A nanobody against a NifX family protein, mutation by mutation

The surface this nanobody covers combines a helix rich in leucine and aromatic residues, at the end of the target chain, with a neighboring strand that offers backbone hydrogen bonds and an acidic side chain. The target is a predicted Fe-Mo cluster-binding protein of the NifX family, from Eubacteriales. All structures and effects on binding described here come from a prediction model, not from laboratory measurement.

Target sequence: MANDIYRVAVASSDGIVVNSHFGRAGKFYIYQISEEEELKLIEERKVVPVCEGGNHNDEKLNENLNRLKDCDFILASRIGDGAAFAASKKGIEGFEIPGIIEESILQLLKYIKLKKLFE

Starting nanobody: EVQLVESGGGLVQPGGSLTLSCAASGFTVSTFIMAWYRQAPGKKRELVAGITPGGRLGYADSVKGRFTISRDNAKNSVYLQMNSLRAEDTAVYYCAARNFGPSLKNTIAYWGQGTLVTVSS

Modelled complex:
Amino acid sequence: MANDIYRVAVASSDGIVVNSHFGRAGKFYIYQISEEEELKLIEERKVVPVCEGGNHNDEKLNENLNRLKDCDFILASRIGDGAAFAASKKGIEGFEIPGIIEESILQLLKYIKLKKLFE
Amino acid sequence: EVQLVESGGGLVQPGGSLTLSCAASGFTVSTFIMAWYRQAPGKKRELVAGITPGGRLGYADSVKGRFTISRDNAKNSVYLQMNSLRAEDTAVYYCAARNFGPSLKNTIAYWGQGTLVTVSS
């Protein structure tokens, strides 16, 4: 039986709200989540921010995405189009769902379940 | 103002049928993903069936072959035909409308108040 468990990297400064832009985030909270809506914080993962003063660095972007390659999803308050595209090439889907982390993850799960319904 | 109003719930014997209706106002049903959810006592709300703006249909495994979702754009309504009902289908059924933006930006979700379906001898 398929075990529908996912990993989500959450851009957050405080571990409470999804409040960080992907490119400016220095930290990601890694959650393991299930379709049964069980959420488990696994890890706080530090990264070097990609954007400094509006400049984009493709090498830093790639490094941060490689540090997140075990994740299926990224949640942030904002994700630039270029970063979202680069993530998708590594099998990581990025989402802009600001708010309390648990609520944002539950919203992501509703999307995942609904998308699967039409397969 | 957006409203979703479910109707058609009631008491039915096992093996029976019911048709649930969902009348929408304040938005056009054909531009949203329309879905039916249900919540049995003590359980989490679960997705039952859905229809996309393009008319693609989807069903949870537990209801495939027994339930049919449909949409009537002229009446701005969605229906759930429930056949071969079982005791485990007993639940409050909710109509929902969802519009997902790119990267889930500006996601819209509307919910109805629910209609009770009881399947009992």

Residues are numbered sequentially along each chain, without an antibody numbering scheme. Every mutation is in the binder, and each candidate is built from and compared with the working design, the best one so far.

What happens on changing threonine 52 to glutamate in CDR2, where the threonine rests against target Phe118?

Result: The calculation has no clear preference, so threonine stays. Glutamate keeps the contact and adds a salt bridge to target Lys115, whose benefit may be offset by the cost of stripping water from the charges.

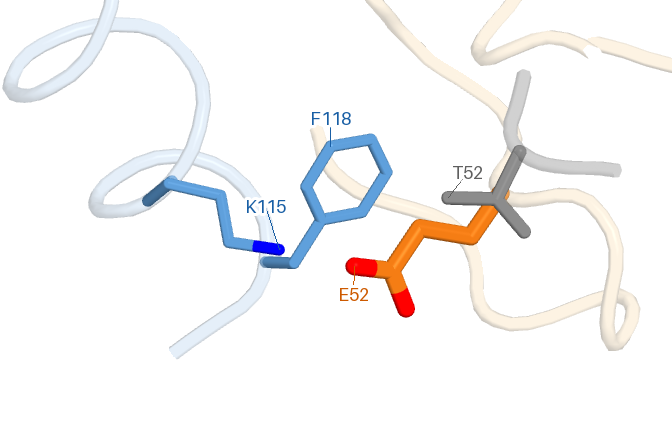
Threonine 52 to glutamate, with the old side chain in gray, the new one in orange, and target Lys115 and Phe118 in blue. In every panel, a dashed line is a polar contact in that particular model; the text follows the consensus of the predictions, so the two can differ.

In CDR3, binder Ser103 hydrogen bonds to the backbone of target Gly94 and pairs its own backbone with that of target Glu96. How does serine 103 to arginine fare?

Result: This candidate is favored by the calculation and becomes the working design. Arginine preserves the backbone pairing, lies against target Gly94 and forms salt bridges with target Asp81 and Glu96. Its length and positive charge probably suit this acidic patch.

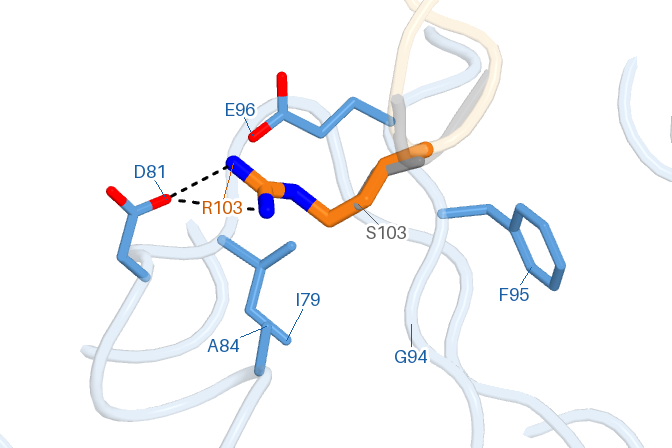
Serine 103 to arginine, near target Asp81, Ala84, Gly94 and Glu96.

Binder Tyr59 in CDR2 grazes target Leu117, while Leu104 in CDR3 nestles among target Phe95, Ile97 and Tyr111. What comes of combining tyrosine 59 to leucine with leucine 104 to isoleucine?

Result: The pair is disfavored and dropped. Leu59 still grazes target Leu117, but Ile104 leaves the hydrophobic cluster and only brushes target Glu96. Binder Arg103 also loses its backbone pairing and its contact with target Gly94. Isoleucine's branch near the backbone may fit poorly, though the two mutations cannot be separated here.

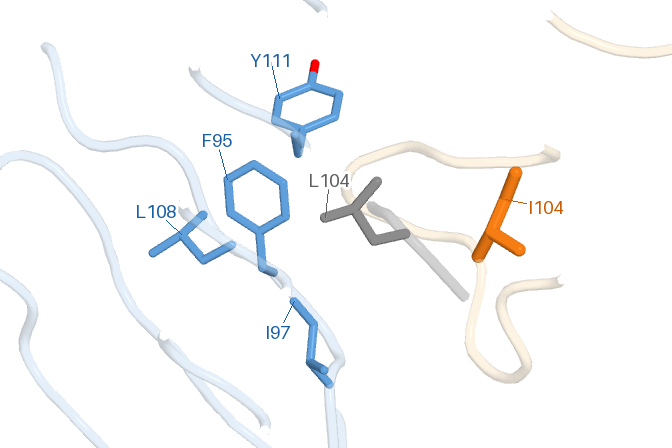
Leucine 104 to isoleucine, with target Phe95, Ile97, Leu108 and Tyr111.

What about glycine 58 to methionine, at a CDR2 position in faint contact with target Leu117 and Phe118?

Result: The calculation strongly disfavors it. The nanobody can no longer be placed reliably, so no new contacts can be described. There may be too little room for a large side chain, or the backbone may need glycine's flexibility.

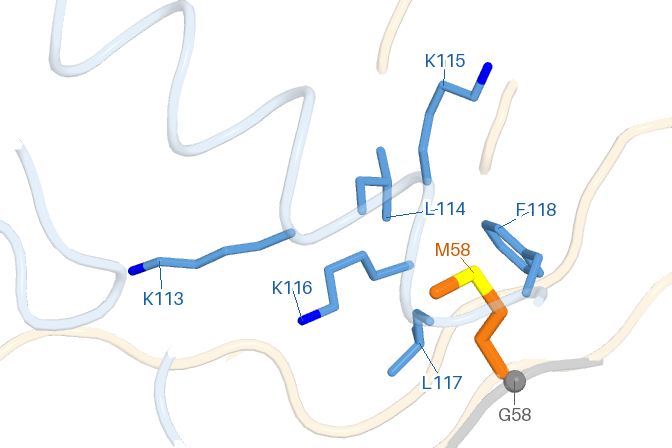
Glycine 58 to methionine, laid onto the earlier design's pose beside target Leu114, Leu117 and Phe118.

Binder Arg103 bridges target Asp81 and Glu96, touches Gly94 and pairs with the Glu96 backbone. What follows from arginine 103 to alanine?

Result: Alanine is disfavored by a wide margin. It makes only glancing contact with target Ala84 and Phe85, while binder Phe100 loses target Leu114 and binder Leu104 loses target Ile97. Binder Lys105 picks up target Ile79, Asp81 and Glu96, without making up the loss. Unlike serine or arginine, alanine has no polar side chain, which may be needed to position this loop.

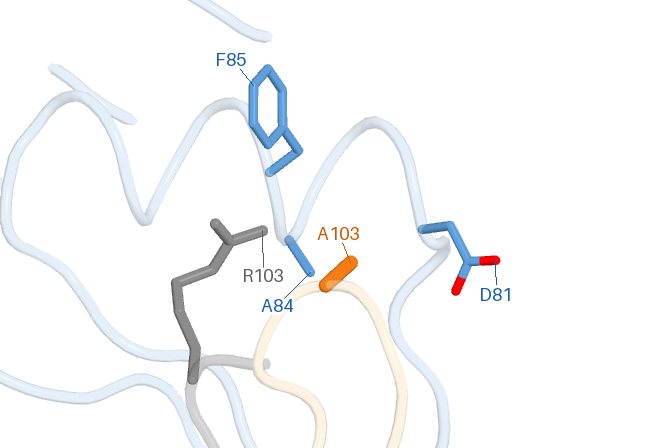
Arginine 103 to alanine, with the old binder laid onto the new pose near target Asp81, Ala84 and Phe85.

Binder Gly58 and Tyr59 both skim target Leu117, and the glycine also skims Phe118. How do glycine 58 to leucine and tyrosine 59 to asparagine do together?

Result: They are heavily disfavored, and the prediction yields no trustworthy arrangement of the complex. Crowding at position 58 would agree with the methionine candidate, although the asparagine may contribute.

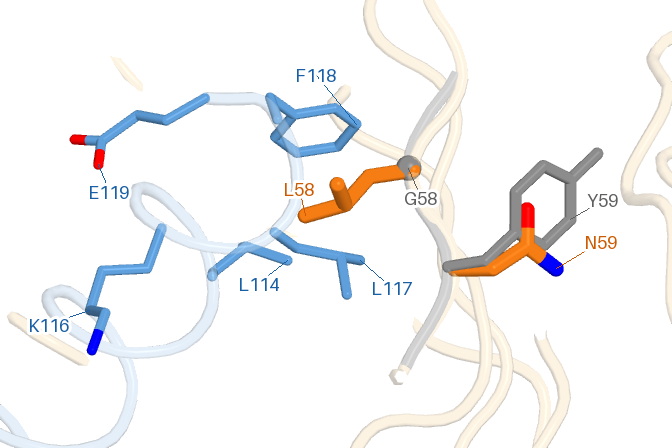
Glycine 58 to leucine and tyrosine 59 to asparagine, laid onto the earlier design's pose near target Leu117 and Phe118.

What is the effect of leucine 57 to isoleucine, where the CDR2 leucine only just reaches target Phe118?

Result: The candidate is neither favored nor disfavored, and leucine remains. Isoleucine makes the same marginal contact, so the position of the branch probably matters little here.

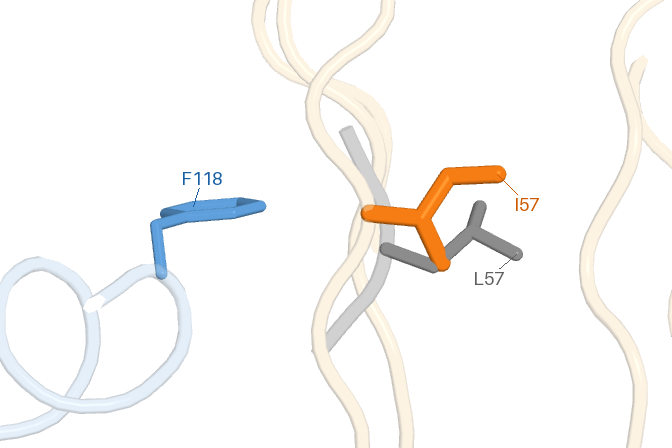
Leucine 57 to isoleucine, beside target Phe118.

And leucine 57 to asparagine, which puts a polar group at that light contact with target Phe118?

Result: The calculation is again indifferent, leaving the working design unchanged. Asparagine also brushes the ring, suggesting that a hydrophobic side chain adds little at this spot.

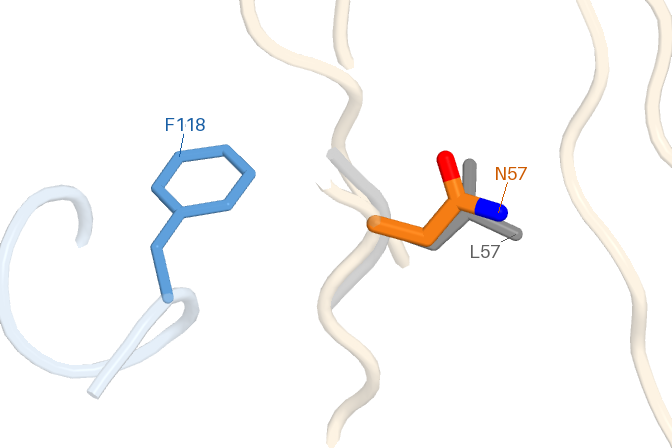
Leucine 57 to asparagine, beside target Phe118.

Binder Thr52 leans on target Phe118. How does threonine 52 to asparagine compare?

Result: The two come out about level, and threonine is retained. Asparagine leans on the same ring, apparently serving as an equivalent small polar neighbor.

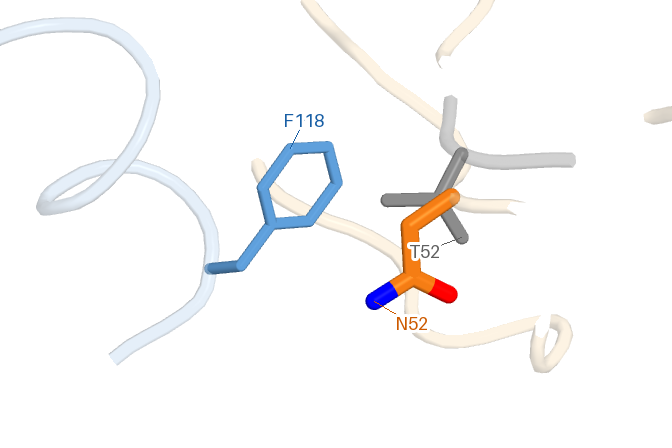
Threonine 52 to asparagine, next to target Phe118.

In CDR1, binder Ile33 sits against target Leu114 and Phe118. What does isoleucine 33 to threonine do?

Result: It is disfavored by the calculation and set aside. Threonine touches both residues, though with less nonpolar surface. Elsewhere, binder Arg103 loses its contacts with target Gly94 and Glu96, binder Lys105 takes over the Glu96 salt bridge, and binder Arg98 gains a hydrogen bond to target Gln107. Either thinner packing or the rearranged CDR3 could be responsible.

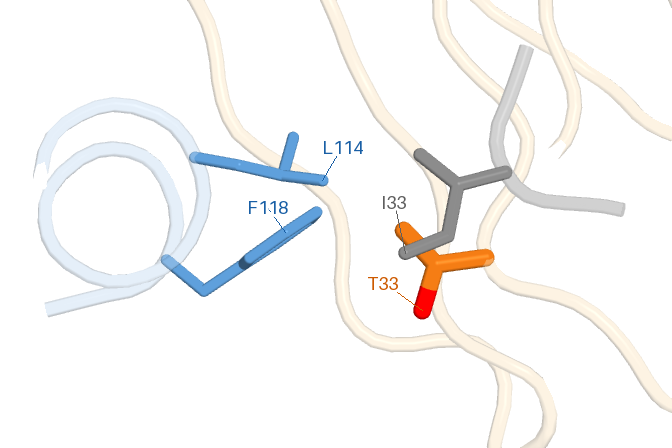
Isoleucine 33 to threonine, with target Leu114 and Phe118.

Back at the fringe of target Phe118, what happens with leucine 57 to threonine?

Result: No preference emerges, so the mutation is not kept. Threonine is just as loosely in touch with the ring, which probably explains why its smaller size goes unnoticed.

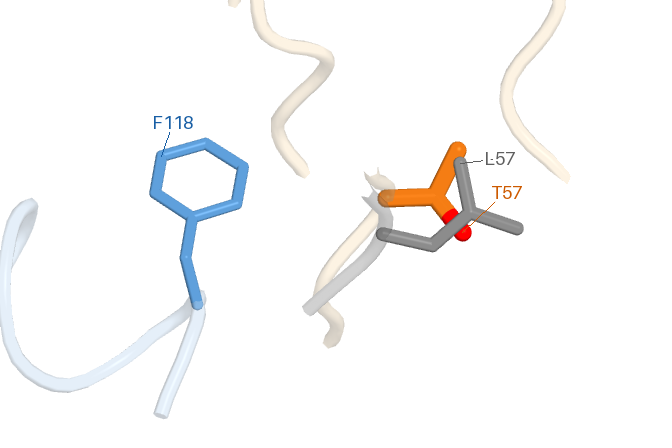
Leucine 57 to threonine, near target Phe118.

How is leucine 57 to valine received, given the leucine's slight contact with target Phe118?

Result: The calculation rates it about the same, and leucine stays. Valine also skims the ring. With polar and nonpolar replacements behaving alike, this side chain seems peripheral to the interface.

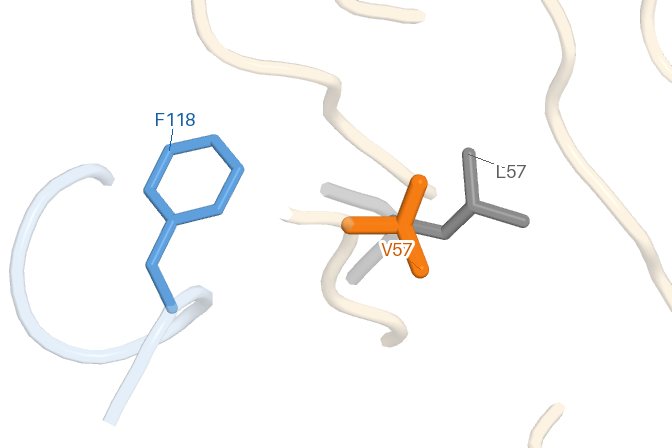
Leucine 57 to valine, near target Phe118.

Binder Arg56 in CDR2 lies along target Phe118 and hydrogen bonds to its backbone. What comes of arginine 56 to tyrosine?

Result: Tyrosine is strongly disfavored, with no dependable placement of the nanobody. Arginine's flexible, charged side chain suits the exposed carbonyls at a helix end, and a rigid ring probably cannot reproduce that geometry.

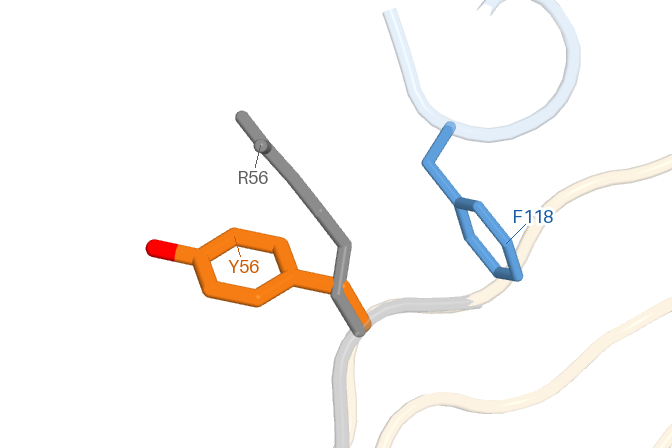
Arginine 56 to tyrosine, laid onto the earlier design's pose by target Phe118.

What if the same residue, with its packing and hydrogen bond at target Phe118, is changed from arginine 56 to serine?

Result: The calculation disfavors this one sharply too. Serine hardly reaches target Phe118, and binder Arg103 loses its backbone pairing and its contact with target Gly94. Serine can donate a hydrogen bond but is presumably too short to supply this one.

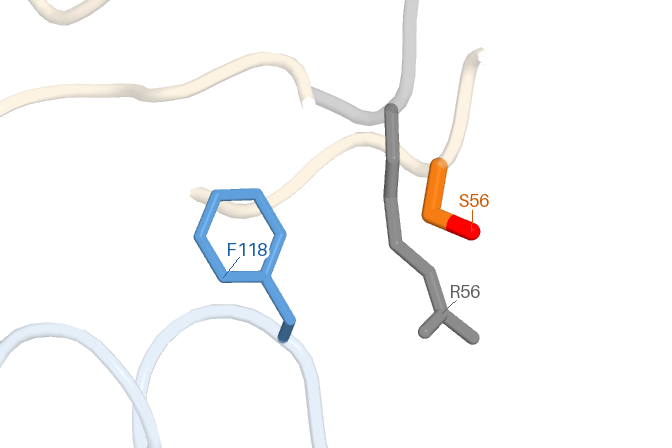
Arginine 56 to serine, by target Phe118.

What does trimming threonine 52 to alanine do, where the threonine meets target Phe118?

Result: The outcome is essentially a tie, and the working design stands. Even alanine keeps the contact, so the threonine hydroxyl appears dispensable.

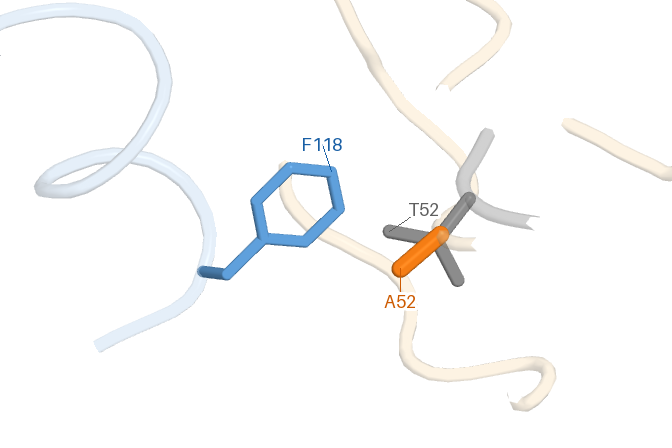
Threonine 52 to alanine, alongside target Phe118.

Binder Arg98 in CDR3 rests on target Leu114. How does arginine 98 to phenylalanine turn out?

Result: The calculation favors it, and Phe98 joins Arg103 in the working design. The ring contacts both Leu114 and Lys110 of the target. The arginine lay near that lysine in the starting design, so the gain may reflect relief of charge repulsion as well as added nonpolar packing.

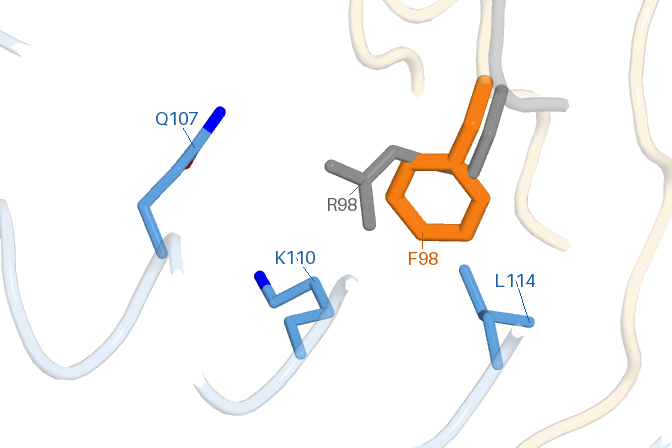
Arginine 98 to phenylalanine, with target Gln107, Lys110 and Leu114.

Binder Leu104 now sits among target Phe95, Ile97, Leu108 and Tyr111. What is the effect of leucine 104 to valine?

Result: Valine is heavily disfavored. It loses the whole cluster and merely brushes target Glu96. Binder Arg56 and Arg103 lose their hydrogen bonds to the target backbone, and new contacts from binder Lys44 and Phe100 do not compensate. As with isoleucine, a side chain branched near the backbone seems unable to fill the space as leucine does.

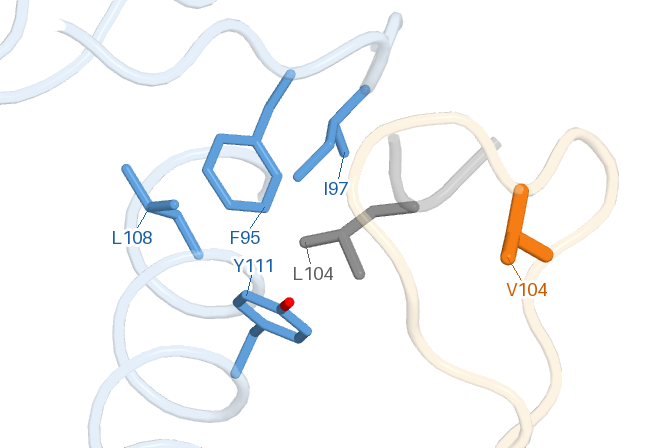
Leucine 104 to valine, with target Phe95, Ile97, Leu108 and Tyr111.

Binder Ile33 now touches target Phe118, while Ala109 in CDR3 has no consistent partner. What happens when isoleucine 33 to threonine comes with alanine 109 to glutamate?

Result: The pair is favored by the calculation, and both mutations are carried forward. Thr33 contacts target Leu114 and Phe118, and Glu109 lies against target Lys110 in a salt bridge. That bridge is a plausible reason, since Thr33 alone was disfavored earlier. However, the working design has changed since then and Glu109 is not tested alone, so the credit remains uncertain.

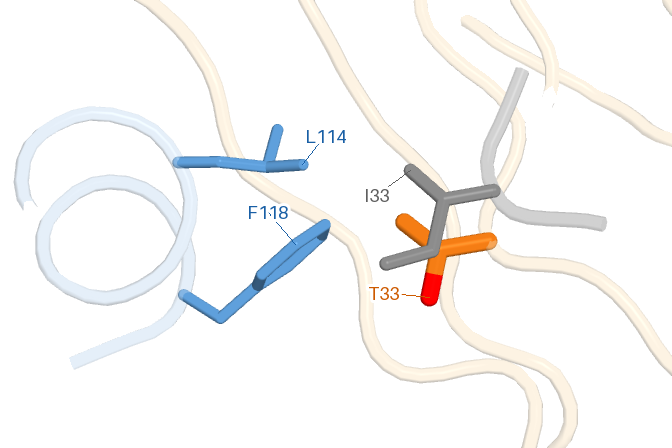
Isoleucine 33 to threonine, beside target Leu114 and Phe118.

In CDR3, binder Phe100 presses against target Tyr111 and Leu114. How does phenylalanine 100 to tyrosine compare?

Result: Neither is clearly favored, so phenylalanine stays. Tyrosine keeps both contacts, suggesting that the shared ring does the work. Binder Arg103 gains packing against target Asp81, while binder Glu109 loses packing against target Lys110.

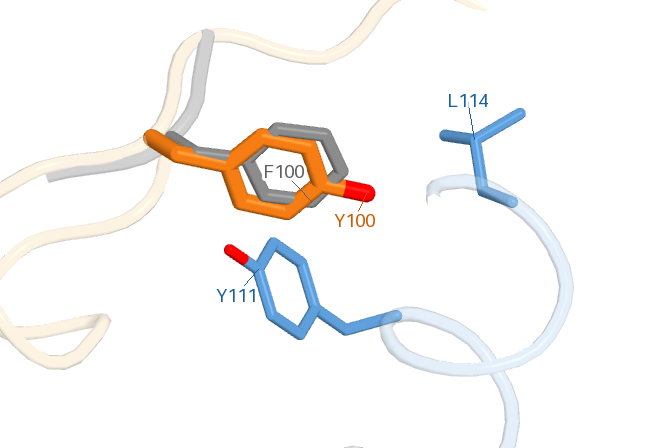
Phenylalanine 100 to tyrosine, with target Tyr111 and Leu114.

The best design in the series carries isoleucine 33 to threonine, arginine 98 to phenylalanine, serine 103 to arginine and alanine 109 to glutamate. The calculation strongly favors it over the start and models its interface with confidence.

Final nanobody: EVQLVESGGGLVQPGGSLTLSCAASGFTVSTFTMAWYRQAPGKKRELVAGITPGGRLGYADSVKGRFTISRDNAKNSVYLQMNSLRAEDTAVYYCAAFNFGPRLKNTIEYWGQGTLVTVSS

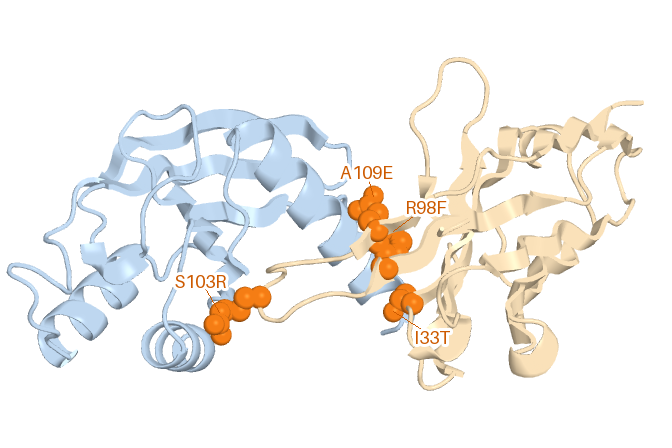
The whole final complex, with the target in pale blue, the binder in pale orange and the side chains that differ from the start as orange spheres.

What does this target want from a binder? Along the target strand, the predictions favor arginine at binder position 103, reaching target Asp81 and Glu96, and leucine at 104, set among target Phe95, Ile97 and Tyr111. Along the helix, they favor aromatic rings at binder positions 98 and 100 around target Leu114, and arginine at 56 to meet the backbone of target Phe118. Glutamate at 109, facing target Lys110, is favored together with threonine at 33. Binder Lys44, Leu47 and Lys105 also make contacts, but their alternatives are untested.

Binder positions 52 and 57 tolerate every replacement tried, without predicted gain. The predictions argue against bulky residues in place of Gly58, tyrosine or serine at 56, alanine at 103, and valine or probably isoleucine at 104.